Editing a minibinder against ribosomal protein uS7

A phenylalanine in the target's last helix lay against a cluster of hydrophobic side chains from two helices of an 87-residue minibinder. The target was small ribosomal subunit protein uS7 from Desulfatibacillum aliphaticivorans. All structures and binding effects here were computed, not measured, and may be mistaken.

Target: MPRRREVPKREVLPDSRYNSELVAKFVNVIMRDGKKSVAEGILYDAFDIMEERTKEAPLEIFEKAINNIKPVIEVKSRRVGGSTYQIPMEVRANRRTALAMKWIMTYSRSRSEKKMSAKLAGELLDAYNNRGASIKKKEDTHRMAEANKAFAHYRW

Starting binder: EEEDEDDLDEDEKEEKRVRKLMKEQLEEVMVKIGKKIRKILKKGKLSEKDKKELAQLFKLLRIAKSVFSEKDWEKIRRKVIKAILGQ

Predicted structure:
Amino acid sequence: MPRRREVPKREVLPDSRYNSELVAKFVNVIMRDGKKSVAEGILYDAFDIMEERTKEAPLEIFEKAINNIKPVIEVKSRRVGGSTYQIPMEVRANRRTALAMKWIMTYSRSRSEKKMSAKLAGELLDAYNNRGASIKKKEDTHRMAEANKAFAHYRW
Amino acid sequence: EEEDEDDLDEDEKEEKRVRKLMKEQLEEVMVKIGKKIRKILKKGKLSEKDKKELAQLFKLLRIAKSVFSEKDWEKIRRKVIKAILGQ
């Protein structure tokens, strides 16, 4: 057993109900003030809502929704020689997942449903069907990158 | 404890900065595109190469429109039209 300070785990253990690392990672995104059981309750209630409305497996809906939201390219600022440039950059795989989860939460919170679980279910179902604010955010991110590429030659 | 390298709060600040800078720079480019359109149209007799260049310049204006809100685009459109007309 090593004598030095224990290295915190960086990997996410699968969740207990769906045995999914992706679900467990999203629980951490939902979680506030270390209240994991509250976050799990919200997410599992949202999954139950999705299953009731669609008669489809909620894990499959969740996975597809995340994949639909993941951006592949984004614009980043770079400073070179005192000048600031905006350049298109491919998004790394782990960052794609992180951005998709952040956007789901951001836009779920702004929805009009009464409970957070209903807000989250609605956003996930919309994203599953390639609709909703999270999908619009992904599309906007890609539109910014496309515009950046088209105008690169005019930037001085 | 140590934190993950993935800092989404810094990403939000970066995204806002990128959007602001890109919109400012794109507005300037749109005016330049309008002036270039005017220069081509002033030739009077347009070659096929001129016609292809005009099509590309109008395509660029359409791409720019997709980045701006309708409210912001109305303001920029007026500037572009003035540049095309030489006003």

That phenylalanine was F151. Each design was made by editing the incumbent, the best binder so far, and edits carried forward only when the prediction improved.

Design 1. V18S replaced a valine in binder helix 1 that rested on target V75. On this prediction, the edit would make binding weaker. The serine formed a hydrogen bond to target S77, which apparently did not repay the lost hydrophobic contact.

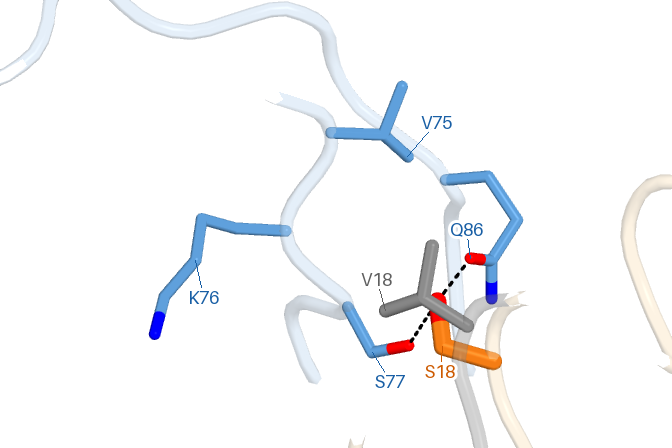
V18S, with the old side chain in gray, the new one in orange, and target V75, K76, S77 and Q86 in blue. Only one of the repeated predictions is pictured each time, with dashes for its possible hydrogen bonds; the description keeps to bonds found in a majority of the models.

Design 2. E2D shortened a loop residue with no lasting partner, and L21N replaced a leucine lying against target Q86. Versus the incumbent, the pair was predicted to bind equally well. D2 grazed target K9 and N94, N21 still met Q86, and binder E14 gained a salt bridge to target K76. Contact with the polar Q86 seemed not to require leucine.

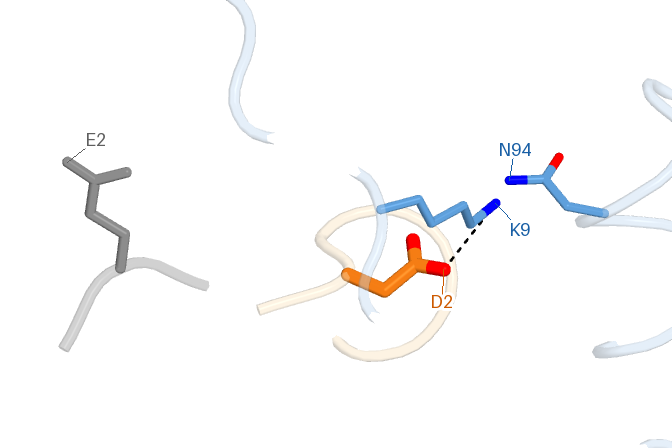
E2D near target K9 and N94, with the old binder laid onto the new pose.

Design 3. E2F, E14N and R19S came together. E2 had been free, E14 had brushed target K76 and S77, and R19 had lain on target M144, near the like charge of K137. The short version: likely worse binding. The complex could not be placed reliably, so contacts offered no explanation.

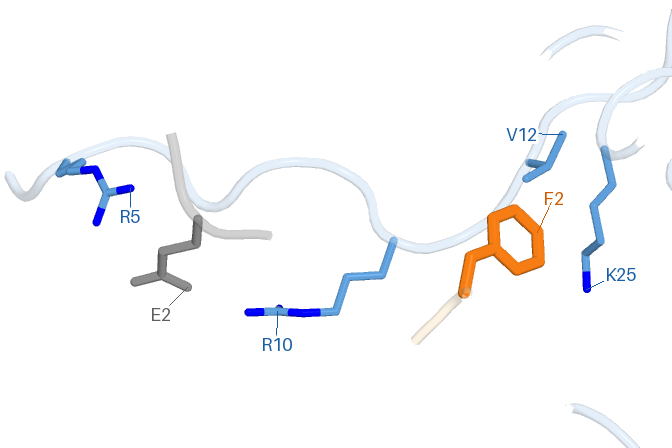
E2F laid onto the earlier design's pose, with target R5, R10, V12 and K25.

Design 4. R17E, V18F and M30L all fell in helix 1, where R17 had no regular partner, V18 touched target V75 and M30 touched target F151. The model expected binding to fall. F18 reached target V75, Q86 and M144, L30 kept F151, and binder E15 came near the like charge of target D140. Crowding or repulsion may have contributed, but no edit was isolated.

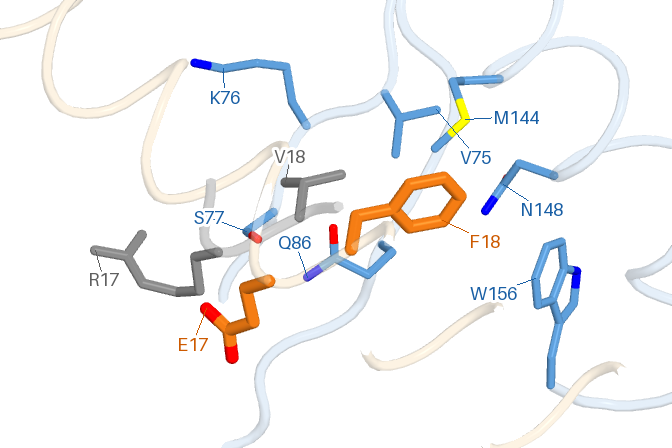
V18F and R17E, with target residues including V75, Q86 and M144.

Design 5. D11E lengthened an aspartate that formed salt bridges with target K76 and R95. Q25M and K36Q replaced residues that skimmed the target, the first at Q86 and R155, the second at Y154. On this prediction, binding would be no different. E11 kept only the R95 bridge, M25 settled against R155, and Q36 lost touch. Gains and losses may have cancelled.

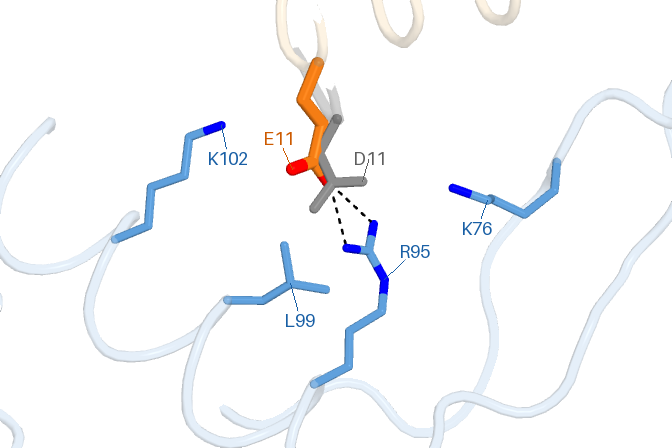
D11E among target K76, R95, L99 and K102.

Design 6. E74L changed a helix 3 glutamate that lay off the interface. Against the incumbent, it was modelled as binding equally well. The leucine also stayed clear of the target, which probably explained the indifference. Elsewhere, binder I33 picked up target W156, while binder V29 let go of target Y154.

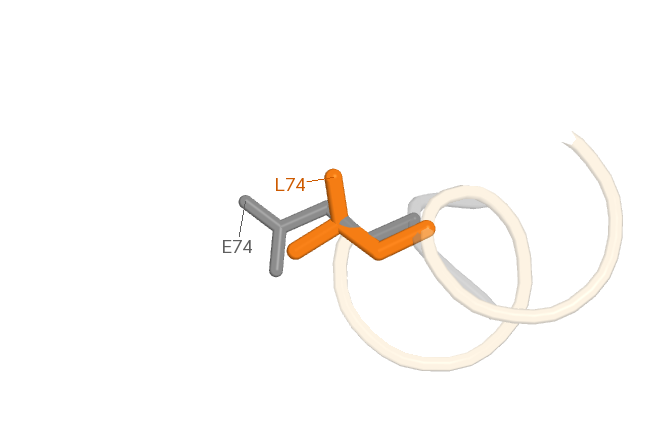
E74L, with no target residue near enough to draw.

Design 7. R19M removed the charge from the residue lying on target M144 beside K137. In short, binding was predicted to be worse. Methionine kept the M144 contact and ended the apparent repulsion, so the contacts did not explain the loss. A positive charge here may have been useful despite the neighbouring lysine.

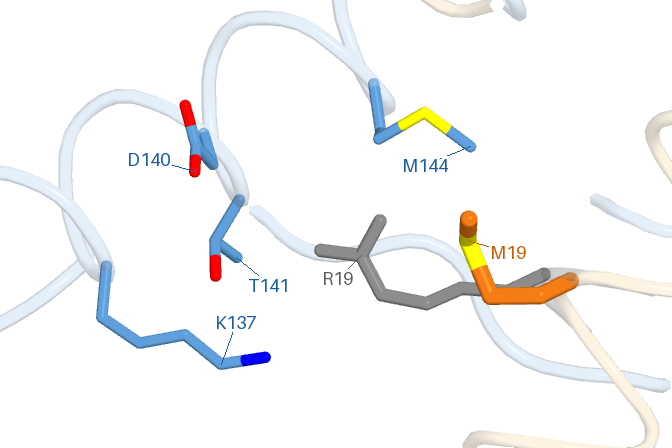
R19M beside target K137, D140, T141 and M144.

Design 8. D11Y put an aromatic ring in place of the aspartate paired with target K76 and R95. The model expected binding to rise, and this design became the incumbent. Y11 lay against target L99, K102 and W103 and hydrogen-bonded to W103. The pose shifted, bringing binder L8 onto target A98 and L99, and binder E15 near target D140. Covering this largely nonpolar helix face was apparently worth more than the salt bridges.

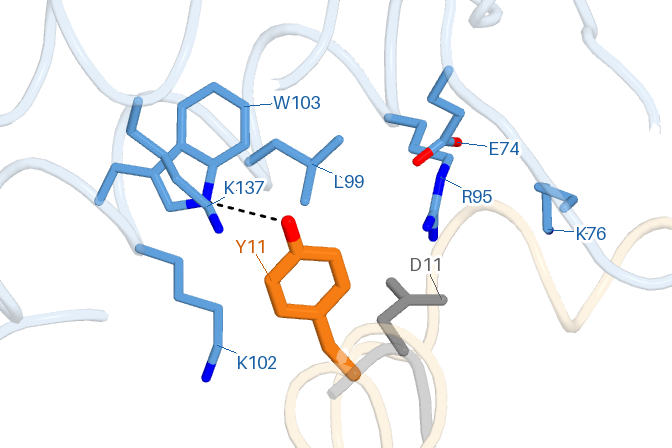
D11Y, with target residues including K76, R95, L99, K102 and W103.

Design 9. E3Y, M30R and L60M were combined. E3 had grazed target R5, M30 had rested on target F151, and L60 in helix 2 had covered target A150, F151 and Y154. On this prediction, the edits would make binding far weaker. Neither Y3 nor R30 held a contact, M60 traded A150 for target W156, and binder Q56 gained Y154. Replacing a hydrophobic partner of F151 with a charge was a plausible cause, though untested alone.

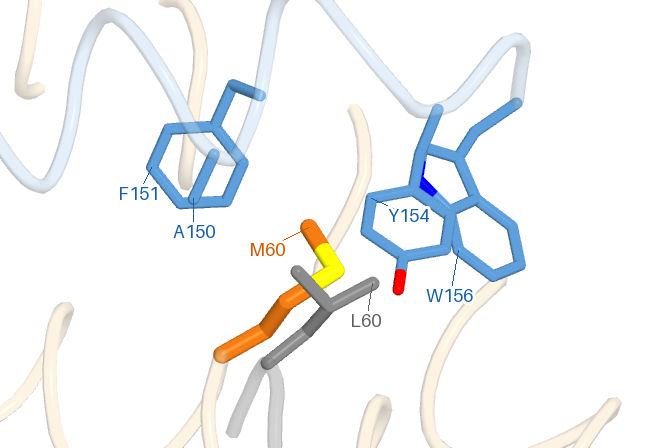
L60M with target A150, F151, Y154 and W156.

Design 10. E28K reversed a helix 1 charge that had no target partner, and M30L again changed the methionine on target F151. Versus the incumbent, the pair was predicted to bind better, and both edits were kept. K28 remained free and L30 stayed on F151, so the contacts revealed no cause. Leucine may have fitted the ring more snugly, but it had also been present in the weaker design 4, and neither edit could take sole credit.

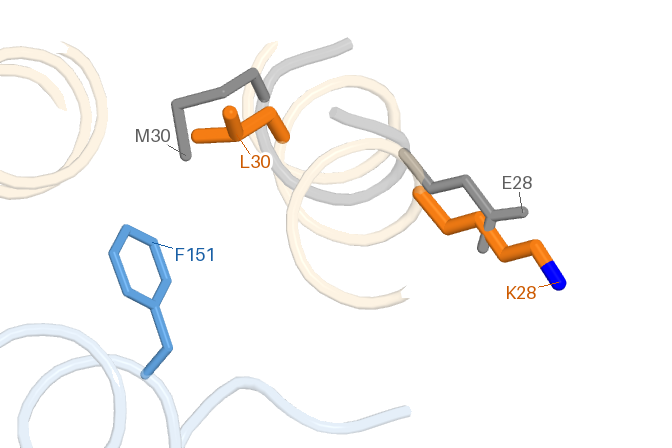
M30L and E28K, with target F151.

Design 11. L21A trimmed the leucine against target Q86. The short version: likely no change. Alanine still reached Q86, suggesting, as asparagine had, that this position was tolerant. Binder V67 gained target A147, while binder E5 and S66 lost their packing against target R92 and R143, respectively.

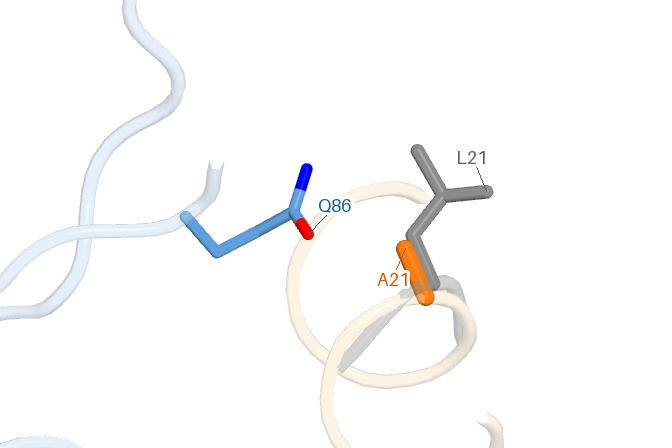
L21A beside target Q86.

Design 12. E1R changed the free first residue, K32H a lysine just reaching target W156, and A64E a helix 2 alanine against target F151. The model expected binding to fall steeply. R1 stayed free, H32 leaned on W156, and E64 met target A147 instead of F151. Binder L60 and I63 lost target A150 and A147, respectively. A carboxylate wedged into this nonpolar patch was the likeliest culprit, although it was not tested separately.

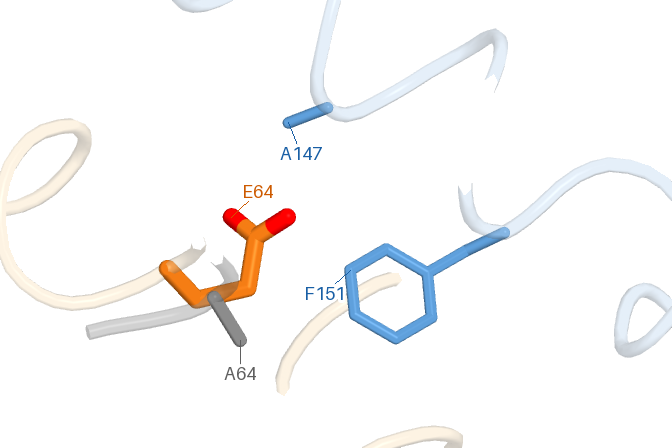
A64E beside target A147 and F151.

Design 13. E2S and E3R replaced two loop glutamates with no stable hold on the target. On this prediction, they would leave binding no different. Neither new residue found a partner, as might be expected of a loose tail. Binder Y11 lost its packing against target W103 at no evident cost.

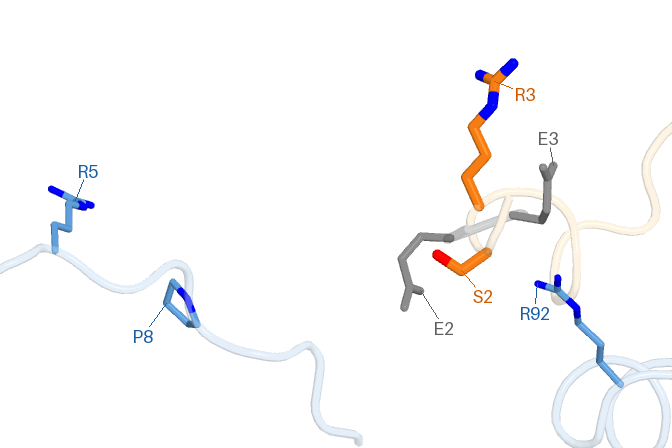
E2S and E3R, with target R5, P8 and R92.

Design 14. E2D, in the free tail, accompanied L8E, which replaced a loop leucine spanning target A98, L99 and K102. Compared with the incumbent, this design was predicted to bind worse. D2 stayed free and E8 only brushed K102. Binder E12 gained packing against K102, and binder E5 lost target R92. Since E2D had seemed harmless in design 2, the lost hydrophobic cover was probably responsible.

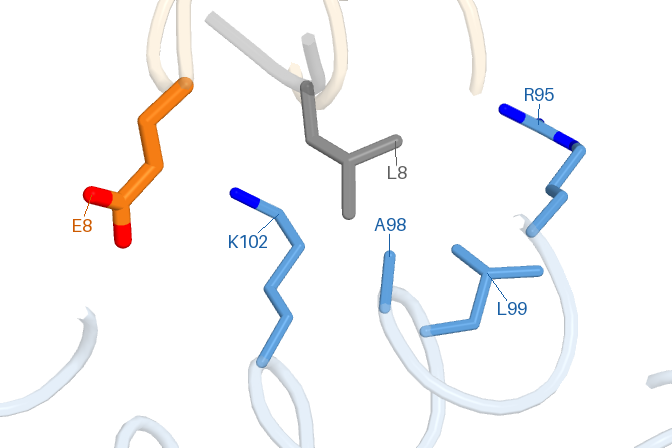
L8E with target R95, A98, L99 and K102.

Design 15. R19K changed the arginine on target M144, still near K137 and by now salt-bridged to target D140. L26M and I33K changed two residues touching target F151. In short, the prediction was better binding, and all three edits carried forward. K19 kept M144 without the bridge, M26 kept F151, and K33 lay along target Y154. Binder Q56 gained Y154, binder V67 gained target A147, and binder E15 no longer sat near D140, while binder A64 and S66 lost packing. Fuller cover of Y154 or reduced repulsion may have helped, but the edits' shares were unresolved.

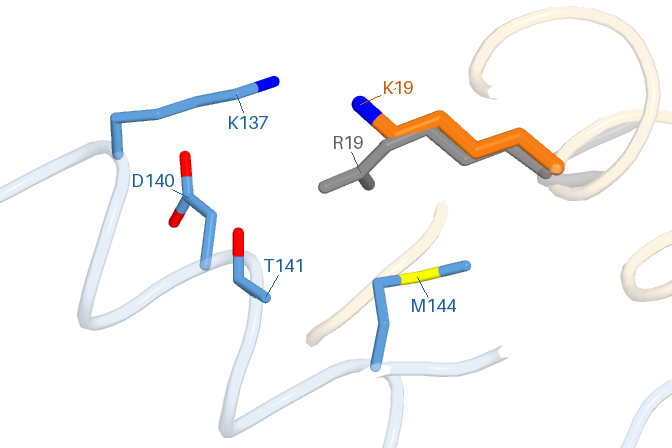
R19K beside target K137, D140, T141 and M144.

Design 16. K13E in helix 1 joined E74L and K75E in helix 3, all at positions without a lasting target contact. The model expected binding to hold. The replacements made no contacts either, so their charges presumably lay too far away to matter.

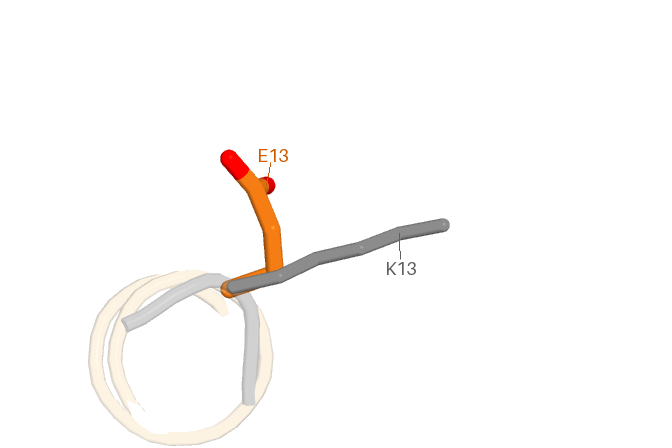
K13E, with no target residue near enough to draw.

Design 17. E2G removed a tail side chain that lightly touched target R92. On this prediction, the edit would make no difference to binding. Glycine had no partner, suggesting that the glancing contact had contributed little.

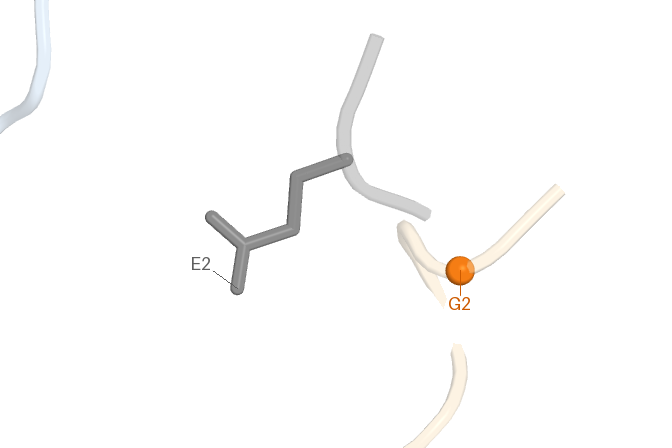
E2G, with the old binder laid onto the new pose and no target residue near enough to draw.

Design 15 was the best overall, carrying D11Y, R19K, L26M, E28K, M30L and I33K. It was predicted to bind far better than the starting binder, and its interface was modelled with confidence.

Final binder: EEEDEDDLDEYEKEEKRVKKLMKEQMEKVLVKKGKKIRKILKKGKLSEKDKKELAQLFKLLRIAKSVFSEKDWEKIRRKVIKAILGQ

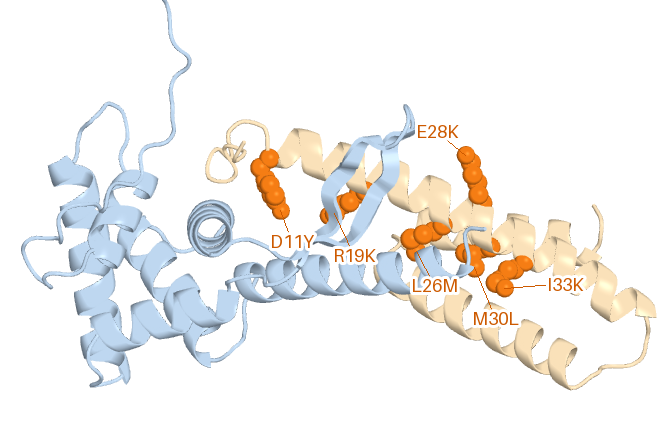
The final complex, with the target in pale blue, the binder in pale orange, and side chains that differ from the start as orange spheres.

The predictions favored a hydrophobic cradle for target F151, built from binder M26, V29, L30, L60 and I63, with K33 and Q56 at its rim against target Y154. Binder M22 and V67 covered target M144, joined by a long, positively charged side chain at position 19. A compact nonpolar residue at position 18 suited target V75. At a second patch, around target L99 and K102, the predictions favored leucine at binder position 8 and tyrosine at 11.

The changes to avoid were serine at binder position 18 and loss of the charge at 19. Combined edits also argued against a bulky ring at 18, glutamate at 8 or 64, and arginine at 30. Position 21, the tested surface of helix 3 and most substitutions at positions 2 and 3 appeared to matter little to predicted binding.